# Reshaping an antibody against a VapC toxin

The target is a VapC family toxin from a type II toxin-antitoxin system of Saprospirales, and the sequence may cover just one domain. The binding site is mostly helical, with hydrophobic side chains among charged ones.

Target: MLIDSNIIIIASKLTNIGVLNYLKKREKALCASIVSKIEVLGYHQLKQVEKEFLNNFFNAIPILQLDAVVAEKAIELRQRKPLSLADSILAATALVNNLPLFTDNIKDYAGIKGLKLISVDDALSSS

Starting antibody Fv: VH: QVHLVQSGAEVKKPGASVKVSCKASGYTFTNDYMHWVRQAPGQRLEWMGWINPGSGETRYSQKFQDRVTITRDTSASTAYMELSSLRSEDTAVYYCALTRLSPFLQSMSIWGQGTMVTVSS VL: DIVMTQSPDSLAVSLGERATINCKSSQNLLRSFPEMFFLAWYQQKPGQPPKLLFYWAILRASGVPDRFSGSGSGTDFTLTISSLQAEDVAVYYCHQSFSTNQTFGGGTKVEIK

Backbone model:
């Protein structure tokens, strides 16, 4: 299961314990894109305690790279619809690796053929 | 799968030092923290400190910081705790414990068997 | 230093009955990120190392039976055994990792009445 950057933030809050529990049950199947790592850890206003937690999080799961195959797929996706650079790489990473994408932003990925999406509502209803 | 095996029981005289070893097996070298915790007979658990095996960074309990040194040998997957200037009140079981690397697990989940250290004249 | 105070010191409960163990910290254990209480519960049987039961106050460790539950917030935390079993006879410790100088509670001995 490939996770969106925002899912990490959502799961770190007490009010979203259902999302945290969903991820914990699937801990060994979690992975993230290198683009998500850059987005989250590259934020210039991160406090030291936030950086320590996020570093540990990304060190504990596989980080899928932006290689030529993923890049070509991302190019295709962007030619078909208006996607941000980050969203196109994330969707391409999921498609190339045959992974469902867990995101709080289902609408941004709607209509991408072959992309399986998991919403926050899906995660909460299955736990 | 991950196991922590500690060195054997030791008997020491007051004023001596003791060095307890803790070898990790079934374990890929990671950013996991190795903790040391002791328990005197009939007493509560006392946290002594931790080491990050990757960086060598340490943190010590305020109570023990003057007498404890925690080290590691990454090639042997082994951590060490040395307690100097031993007193009779240092008689305890000494545990190593690992915070296993996990995106969600942040506590001491894997423990060694304990090493009895007896300090007597 | 964060002082961890457990109550009661000992507790005798009939088999199948509810056991409740309390832990109070001298200060709030909530971090801003992750937004969690940095409190853990450990079970220790005689002659054995401690076993992790709960972390972040409410998250169950692997292999911990459903009859155990962790709850609480701020400075007040509870470990509950809904239906005491013979194998639950042990000493239970709370532990804080909120500060760099980590501390344990005094323990609560649970016995069969």
């Amino acid at each position: 299961m490939l996770i969106d950057s925002n899912i990490i933030i959502i799961a770190s809050k007490l009010t979203n314990i259902g999302v945290l529990n969903y991820l914990k049950k699937r801990e060994k199947a979690l992975c993230a894109s290198i683009v998500s790592k850059i987005e989250v850890l590259g934020y210039h206003q991160l406090k030291q305690v936030e950086k320590e937690f996020l570093n540990n999080f990304f060190n504990a799961i596989p980080i899928l790279q932006l290689d030529a195959v993923v890049a070509e797929k991302a190019i295709e996706l962007r030619q078909r619809k208006p996607l941000s650079l980050a969203d196109s790489i994330l969707a391409a990473t999921a498609l190339v690796n045959n992974l469902p994408l867990f995101t709080d932003n289902i609408k941004d990925y709607a209509g991408i053929k072959g992309l399986k999406l998991i919403s926050v509502d899906d995660a909460l209803s299955s736990s | 799968q991950v196991h922590l095996v500690q060195s054997g029981a030791e008997v020491k005289k007051p004023g001596a030092s003791v060095k307890v070893s803790c070898k990790a097996s079934g374990y890929t070298f990671t950013n996991d923290y190795m903790h040391w915790v002791r328990q005197a007979p009939g007493q509560r658990l006392e946290w002594m400190g931790w080491i990050n095996p990757g960086s060598g960074e340490t943190r010590y309990s305020q109570k023990f910081q003057d007498r404890v040194t925690i080290t590691r040998d990454t090639s042997a997957s082994t951590a060490y705790m040395e307690l100097s200037s031993l007193r009779s009140e240092d008689t305890a079981v000494y545990y190593c414990a690992l915070t296993r690397l996990s995106p969600f697990l942040q506590s001491m989940s894997i423990w060694g068997q304990g090493t009895m250290v007896t300090v007597s004249s | 230093d964060i002082v961890m105070t457990q109550s009661p010191d000992s507790l005798a409960v009939s088999l199948g009955e509810r056991a409740t163990i309390n832990c109070k910290s001298s200060q709030n254990l909530l971090r801003s990120f992750p937004e969690m209480f940095f409190l853990a519960w450990y079970q220790q049987k005689p002659g054995q190392p401690p076993k992790l039961l709960f972390y972040w106050a409410i998250l169950r460790a692997s292999g911990v039976p459903d009859r155990f539950s962790g709850s609480g917030s701020g400075t007040d935390f509870t470990l509950t055994i809904s239906s005491l079993q013979a194998e639950d006879v042990a000493v239970y410790y709370c532990h804080q990792s909120f500060s760099t100088n980590q501390t344990f509670g005094g323990g609560t001995k649970v016995e069969i009445k």

Numbering is sequential within each chain; antibody residues are marked VH or VL, and unmarked residues are the target's. Every structure and outcome here is computed, with no binding measured. Each mutant is compared with the parent sequence, the best design so far.

## VH p.Tyr33Lys + p.Pro53Leu + p.Arg100Glu

What follows from mutating all three VH loops together?

Result: Predicted binding is improved, and this mutant becomes the parent sequence. VH Arg100 lies near Lys28, so glutamate plausibly relieves repulsion between positive charges. None of the new residues holds a steady target contact, and no mutation can be credited individually.

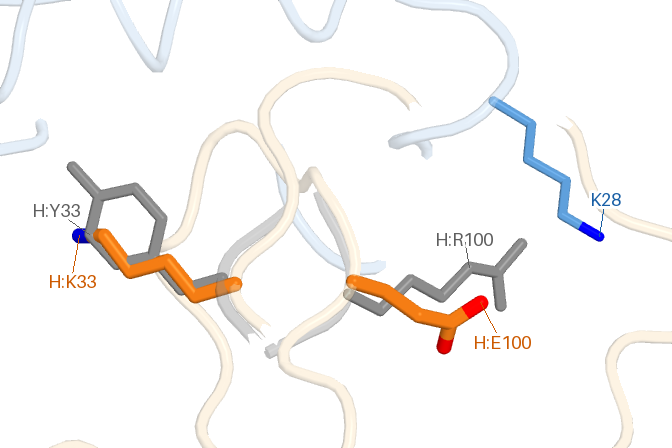
VH p.Arg100Glu and p.Tyr33Lys with Lys28, showing old side chains in gray, new ones in orange and the target in blue. Only one of the repeated predictions is pictured each time, with dashes for its possible hydrogen bonds; the text counts only contacts that most of the models share.

## VH p.Leu101Pro

How does proline fare here in CDR-H3?

Result: Predicted binding is essentially unchanged, so leucine stays. Its contact with Ala60 disappears, while VH Lys33 gains a salt bridge to Glu52, which may compensate.

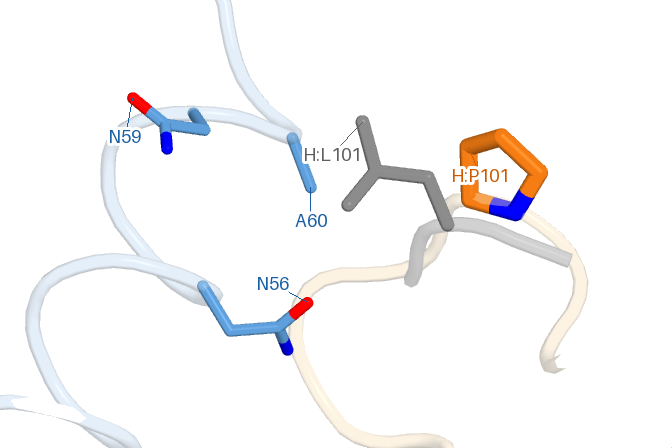
VH p.Leu101Pro with Asn56, Asn59 and Ala60.

## VH p.Pro103Ile + VL p.Glu35Pro + VL p.Ile58Leu

What happens when CDR-H3, CDR-L1 and CDR-L2 change at once?

Result: The combination is predicted to be severely damaging and is dropped. In the parent sequence, VH Pro103 rests against Glu27, Phe57, Ala60 and Ile61, VL Glu35 hydrogen-bonds to the backbone of Ser12 and Leu14, and VL Ile58 touches Ile17. The mutant cannot be placed reliably on the target, and this comparison cannot apportion the loss.

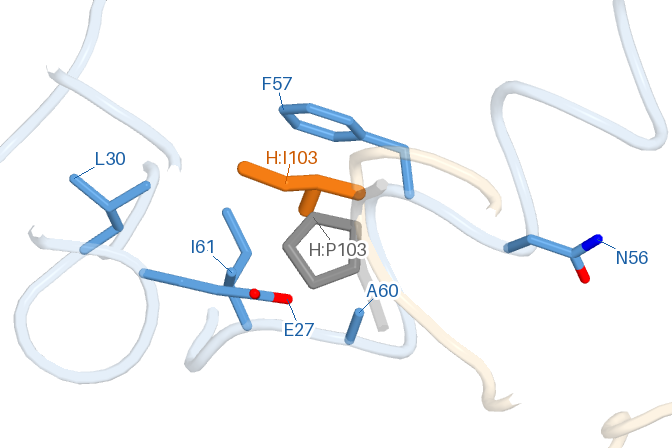
VH p.Pro103Ile with Glu27, Phe57, Ala60 and Ile61.

## VL p.Pro34Lys

What does a positive charge do here in CDR-L1?

Result: It is predicted to weaken binding, so proline stays. The ring lies against Ser12 and Phe53, whereas lysine only grazes Ser12 and Lys13, and the antibody shifts. A flexible, charged chain probably replaces that compact ring poorly.

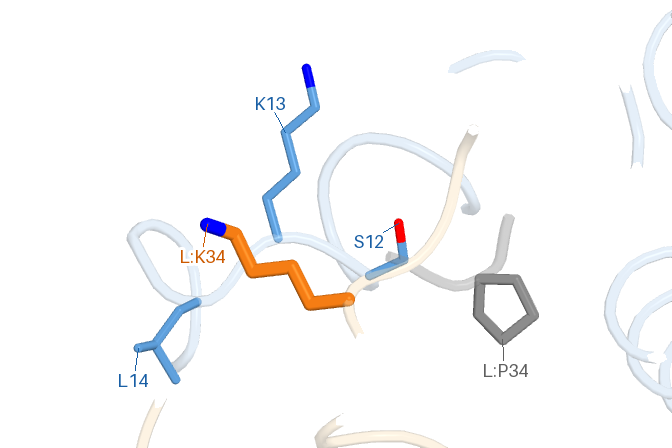
VL p.Pro34Lys with Ser12, Lys13 and Leu14, the old binder overlaid on the new pose.

## VL p.Pro34Leu

And a hydrophobic residue at the same position?

Result: This mutant is also less likely to bind, by the model, and is discarded. Leucine keeps Ser12 and Phe53, reaches Glu50 and Leu54, and adds a backbone hydrogen bond to Glu50, yet the antibody again shifts. Both replacements suggest that proline's hold on loop shape matters more than extra contact.

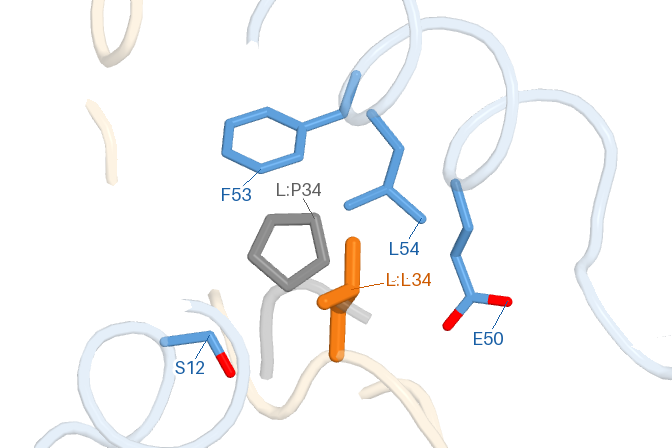
VL p.Pro34Leu with Ser12, Glu50, Phe53 and Leu54, the old binder overlaid on the new pose.

## VL p.Leu59Pro

How does CDR-L2 respond to proline?

Result: Predicted binding is reduced, and leucine is retained. It reaches Leu20 and Lys24, while proline touches Ile17 instead. The short ring probably cannot cover the same stretch of helix.

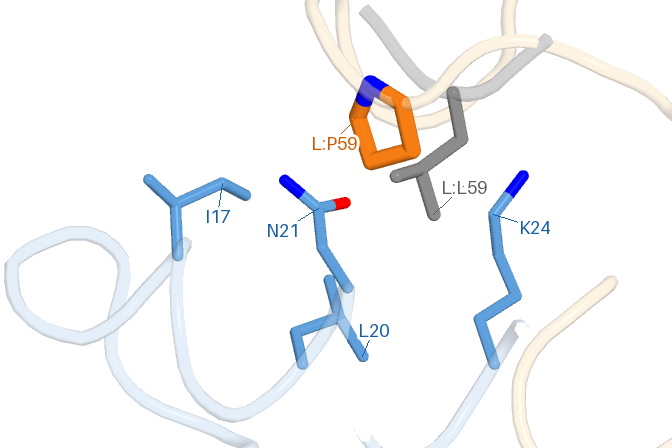
VL p.Leu59Pro with Ile17, Leu20 and Lys24.

## VL p.Phe37Tyr

What does an added hydroxyl do in CDR-L1?

Result: It is predicted to be tolerated, without displacing the parent sequence. Either ring lies against Leu14, and the hydroxyl finds no evident partner.

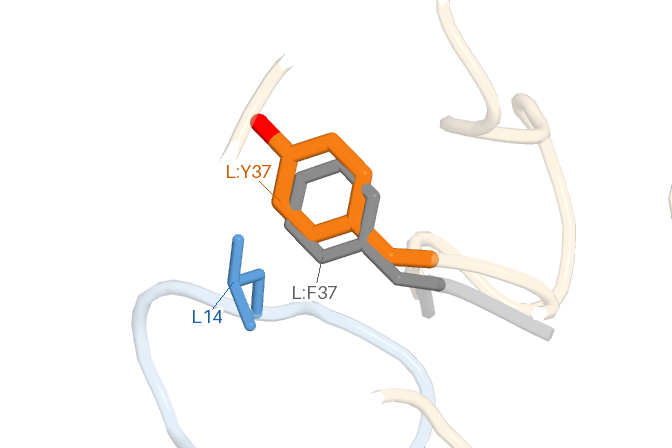
VL p.Phe37Tyr with Leu14.

## VH p.Asn31Lys

Does a longer, charged side chain matter in CDR-H1?

Result: Predicted binding is about the same, so asparagine stays. Lysine turns a glancing touch on Asn59 into closer packing, but forms no salt bridge with its new charge.

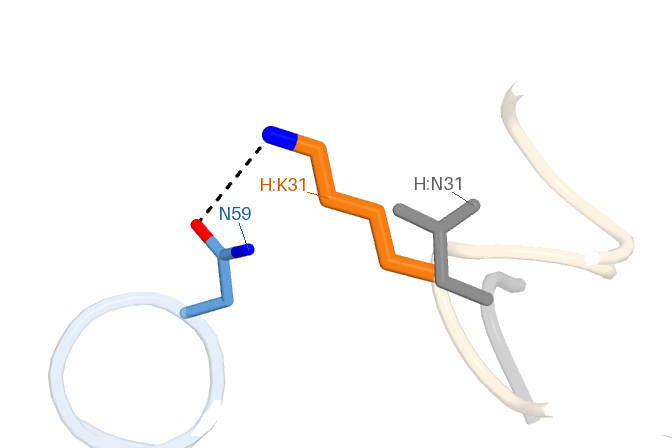
VH p.Asn31Lys with Asn59.

## VL p.Phe37His

What about a smaller, more polar ring in CDR-L1?

Result: The predicted effect is neutral, and the parent sequence stands. Histidine only brushes Leu14, suggesting that phenylalanine's packing there contributes little.

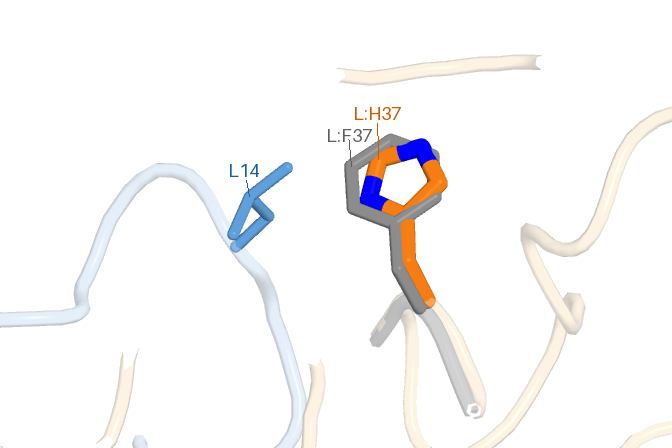
VL p.Phe37His with Leu14.

## VL p.Phe38Ser

What follows from removing the neighbouring ring?

Result: The mutation is predicted to strengthen binding and is carried forward. Neither residue steadily touches the target. Elsewhere, VH Phe104 gains Leu30 and Phe57, VH Gln106 replaces VH Leu105 against Phe53, and VL Phe37 leaves Leu14. Losing bulk may let the loops resettle, but similar VH Phe104 gains occur in mutants with no predicted benefit, so the cause is uncertain.

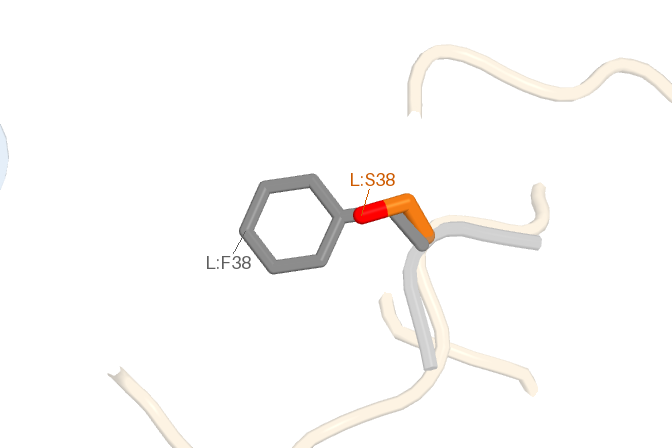
VL p.Phe38Ser, with no target residue close enough to draw.

## VL p.Met36Leu

How does a branched side chain compare with methionine in CDR-L1?

Result: Leucine is predicted to be advantageous and joins the parent sequence. Methionine touches Ile17 and Leu20, and leucine keeps only Leu20. Meanwhile, VH Lys33 forms a salt bridge with Glu52, VH Leu101 reaches Asn59, and VH Pro103 gains a backbone hydrogen bond to Asn56. The less flexible side chain may help seat the whole antibody.

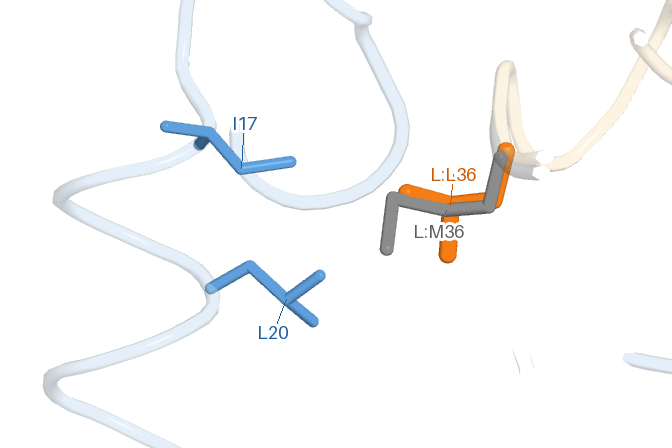
VL p.Met36Leu with Ile17 and Leu20.

## VH p.Phe104Tyr + VL p.Arg31Lys + VL p.Ser32Gly

How do these modest changes to CDR-H3 and CDR-L1 add up?

Result: The predicted effect is negative, and none is kept. VH Phe104 sits among Leu20, Leu23, Lys24, Leu30 and Phe57; tyrosine gives up Lys24 and Leu30 and picks up Phe53. VL Lys31 lies closer against Val49 than arginine does, while VL Gly32 loses serine's faint touch there. A hydroxyl may suit the hydrophobic patch poorly, or glycine may loosen the loop, but their effects cannot be separated.

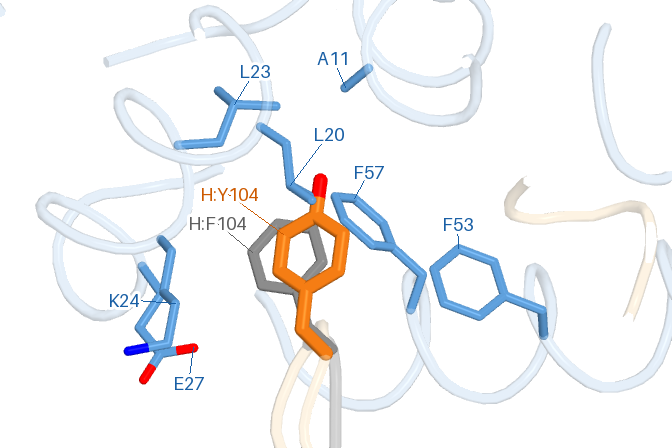
VH p.Phe104Tyr with Leu20, Leu23, Lys24, Phe53 and Phe57.

## VL p.Glu35Pro

What does this CDR-L1 mutation do alone?

Result: It is predicted to weaken binding sharply, so glutamate stays. Proline still touches Lys13 and Leu14, but loses the hydrogen bonds to the backbone of Ser12 and Leu14 and the salt bridge to Lys13. It has no backbone NH to donate and restricts the loop, which probably disrupts the pairing. This mutation could account for much of the predicted damage in the earlier triple mutant containing it.

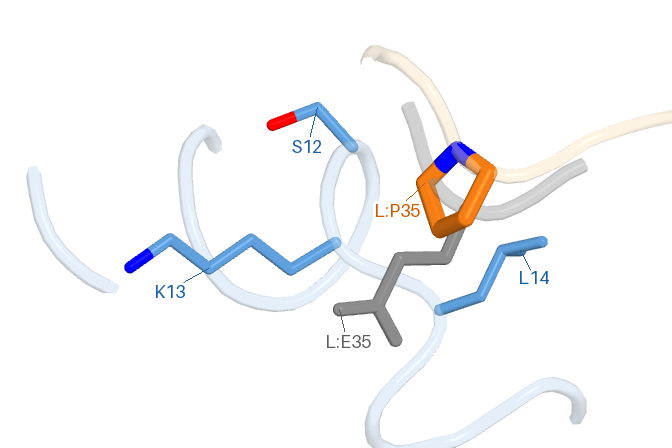
VL p.Glu35Pro with Ser12, Lys13 and Leu14.

## VH p.Lys33Arg

Does the type of positive side chain matter in CDR-H1?

Result: Arginine is predicted to be tolerated, with no clear gain, so lysine remains. Both form the salt bridge to Glu52, suggesting that either charged group serves.

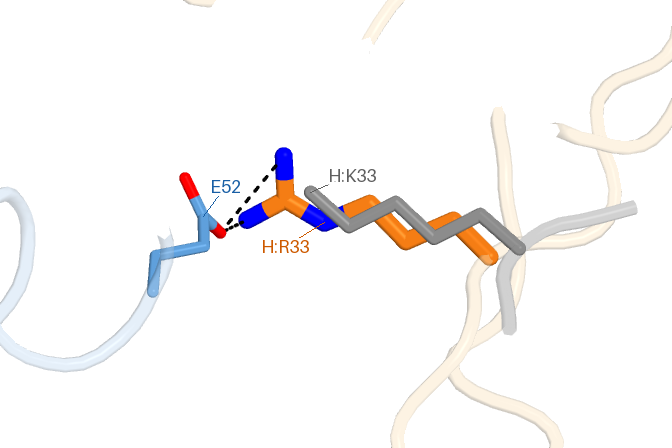
VH p.Lys33Arg with Glu52.

## VL p.Arg31Ile

What if this CDR-L1 position becomes hydrophobic?

Result: The mutant is less likely to bind, by the model, and is set aside. Both residues merely graze Val49, so local contacts do not explain the outcome. The effect may be indirect, since VH Lys33 loses its salt bridge to Glu52 and VH Leu101 leaves Asn59.

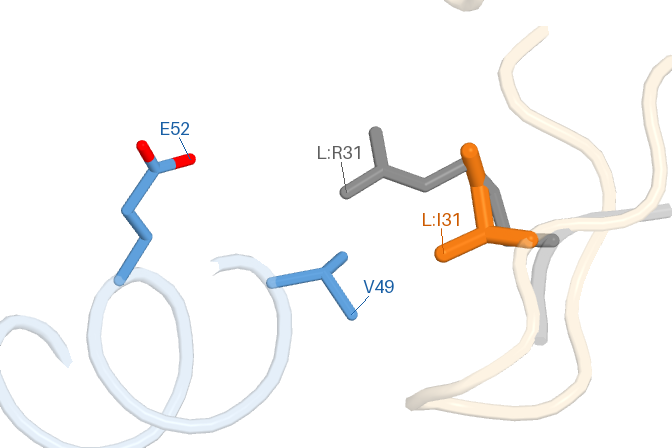
VL p.Arg31Ile with Val49 and Glu52.

## VL p.Glu35Gln

What happens when this glutamate becomes its neutral amide?

Result: Predicted binding is essentially unchanged, and the parent sequence stands. Glutamine loses the Lys13 salt bridge but preserves the hydrogen bonds to Ser12 and Leu14. Set beside proline, it suggests that these bonds matter more than the charge.

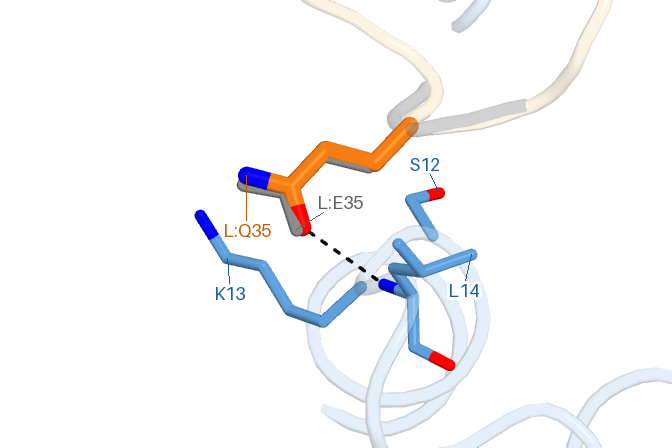
VL p.Glu35Gln with Ser12, Lys13 and Leu14.

## The best design and what this target wants

The best design carries VH p.Tyr33Lys + p.Pro53Leu + p.Arg100Glu and VL p.Met36Leu + p.Phe38Ser. Its predicted binding is greatly improved over the start, and its interface is modelled with confidence.

Final sequence: VH: QVHLVQSGAEVKKPGASVKVSCKASGYTFTNDKMHWVRQAPGQRLEWMGWINLGSGETRYSQKFQDRVTITRDTSASTAYMELSSLRSEDTAVYYCALTELSPFLQSMSIWGQGTMVTVSS VL: DIVMTQSPDSLAVSLGERATINCKSSQNLLRSFPELFSLAWYQQKPGQPPKLLFYWAILRASGVPDRFSGSGSGTDFTLTISSLQAEDVAVYYCHQSFSTNQTFGGGTKVEIK

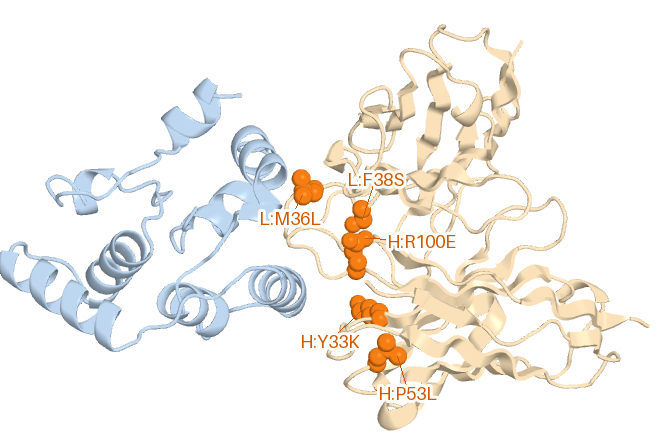
The final complex, with the target pale blue, the binder pale orange and side chains that differ from the start as orange spheres.

The predictions favor hydrophobic cover of the helices. VH Pro103 and VH Phe104 occupy the patch around Phe57, while VL Phe33 and VL Trp56 meet Phe53, though none of these is mutated alone. Leucines at VL positions 36 and 59 suit Leu20.

In CDR-L1, the predictions favor proline at VL 34, arginine over isoleucine at VL 31, and small serine over phenylalanine at VL 38. VL 35 needs to hydrogen-bond with the target loop around Ser12, as glutamate and glutamine both do, whereas VL 37 accepts various rings. Lysine or arginine at VH 33 complements Glu52.

The predictions argue against proline at VL 35 or 59, replacing VL Pro34 for the sake of added contact and, more tentatively, a positive charge at VH 100 beside Lys28.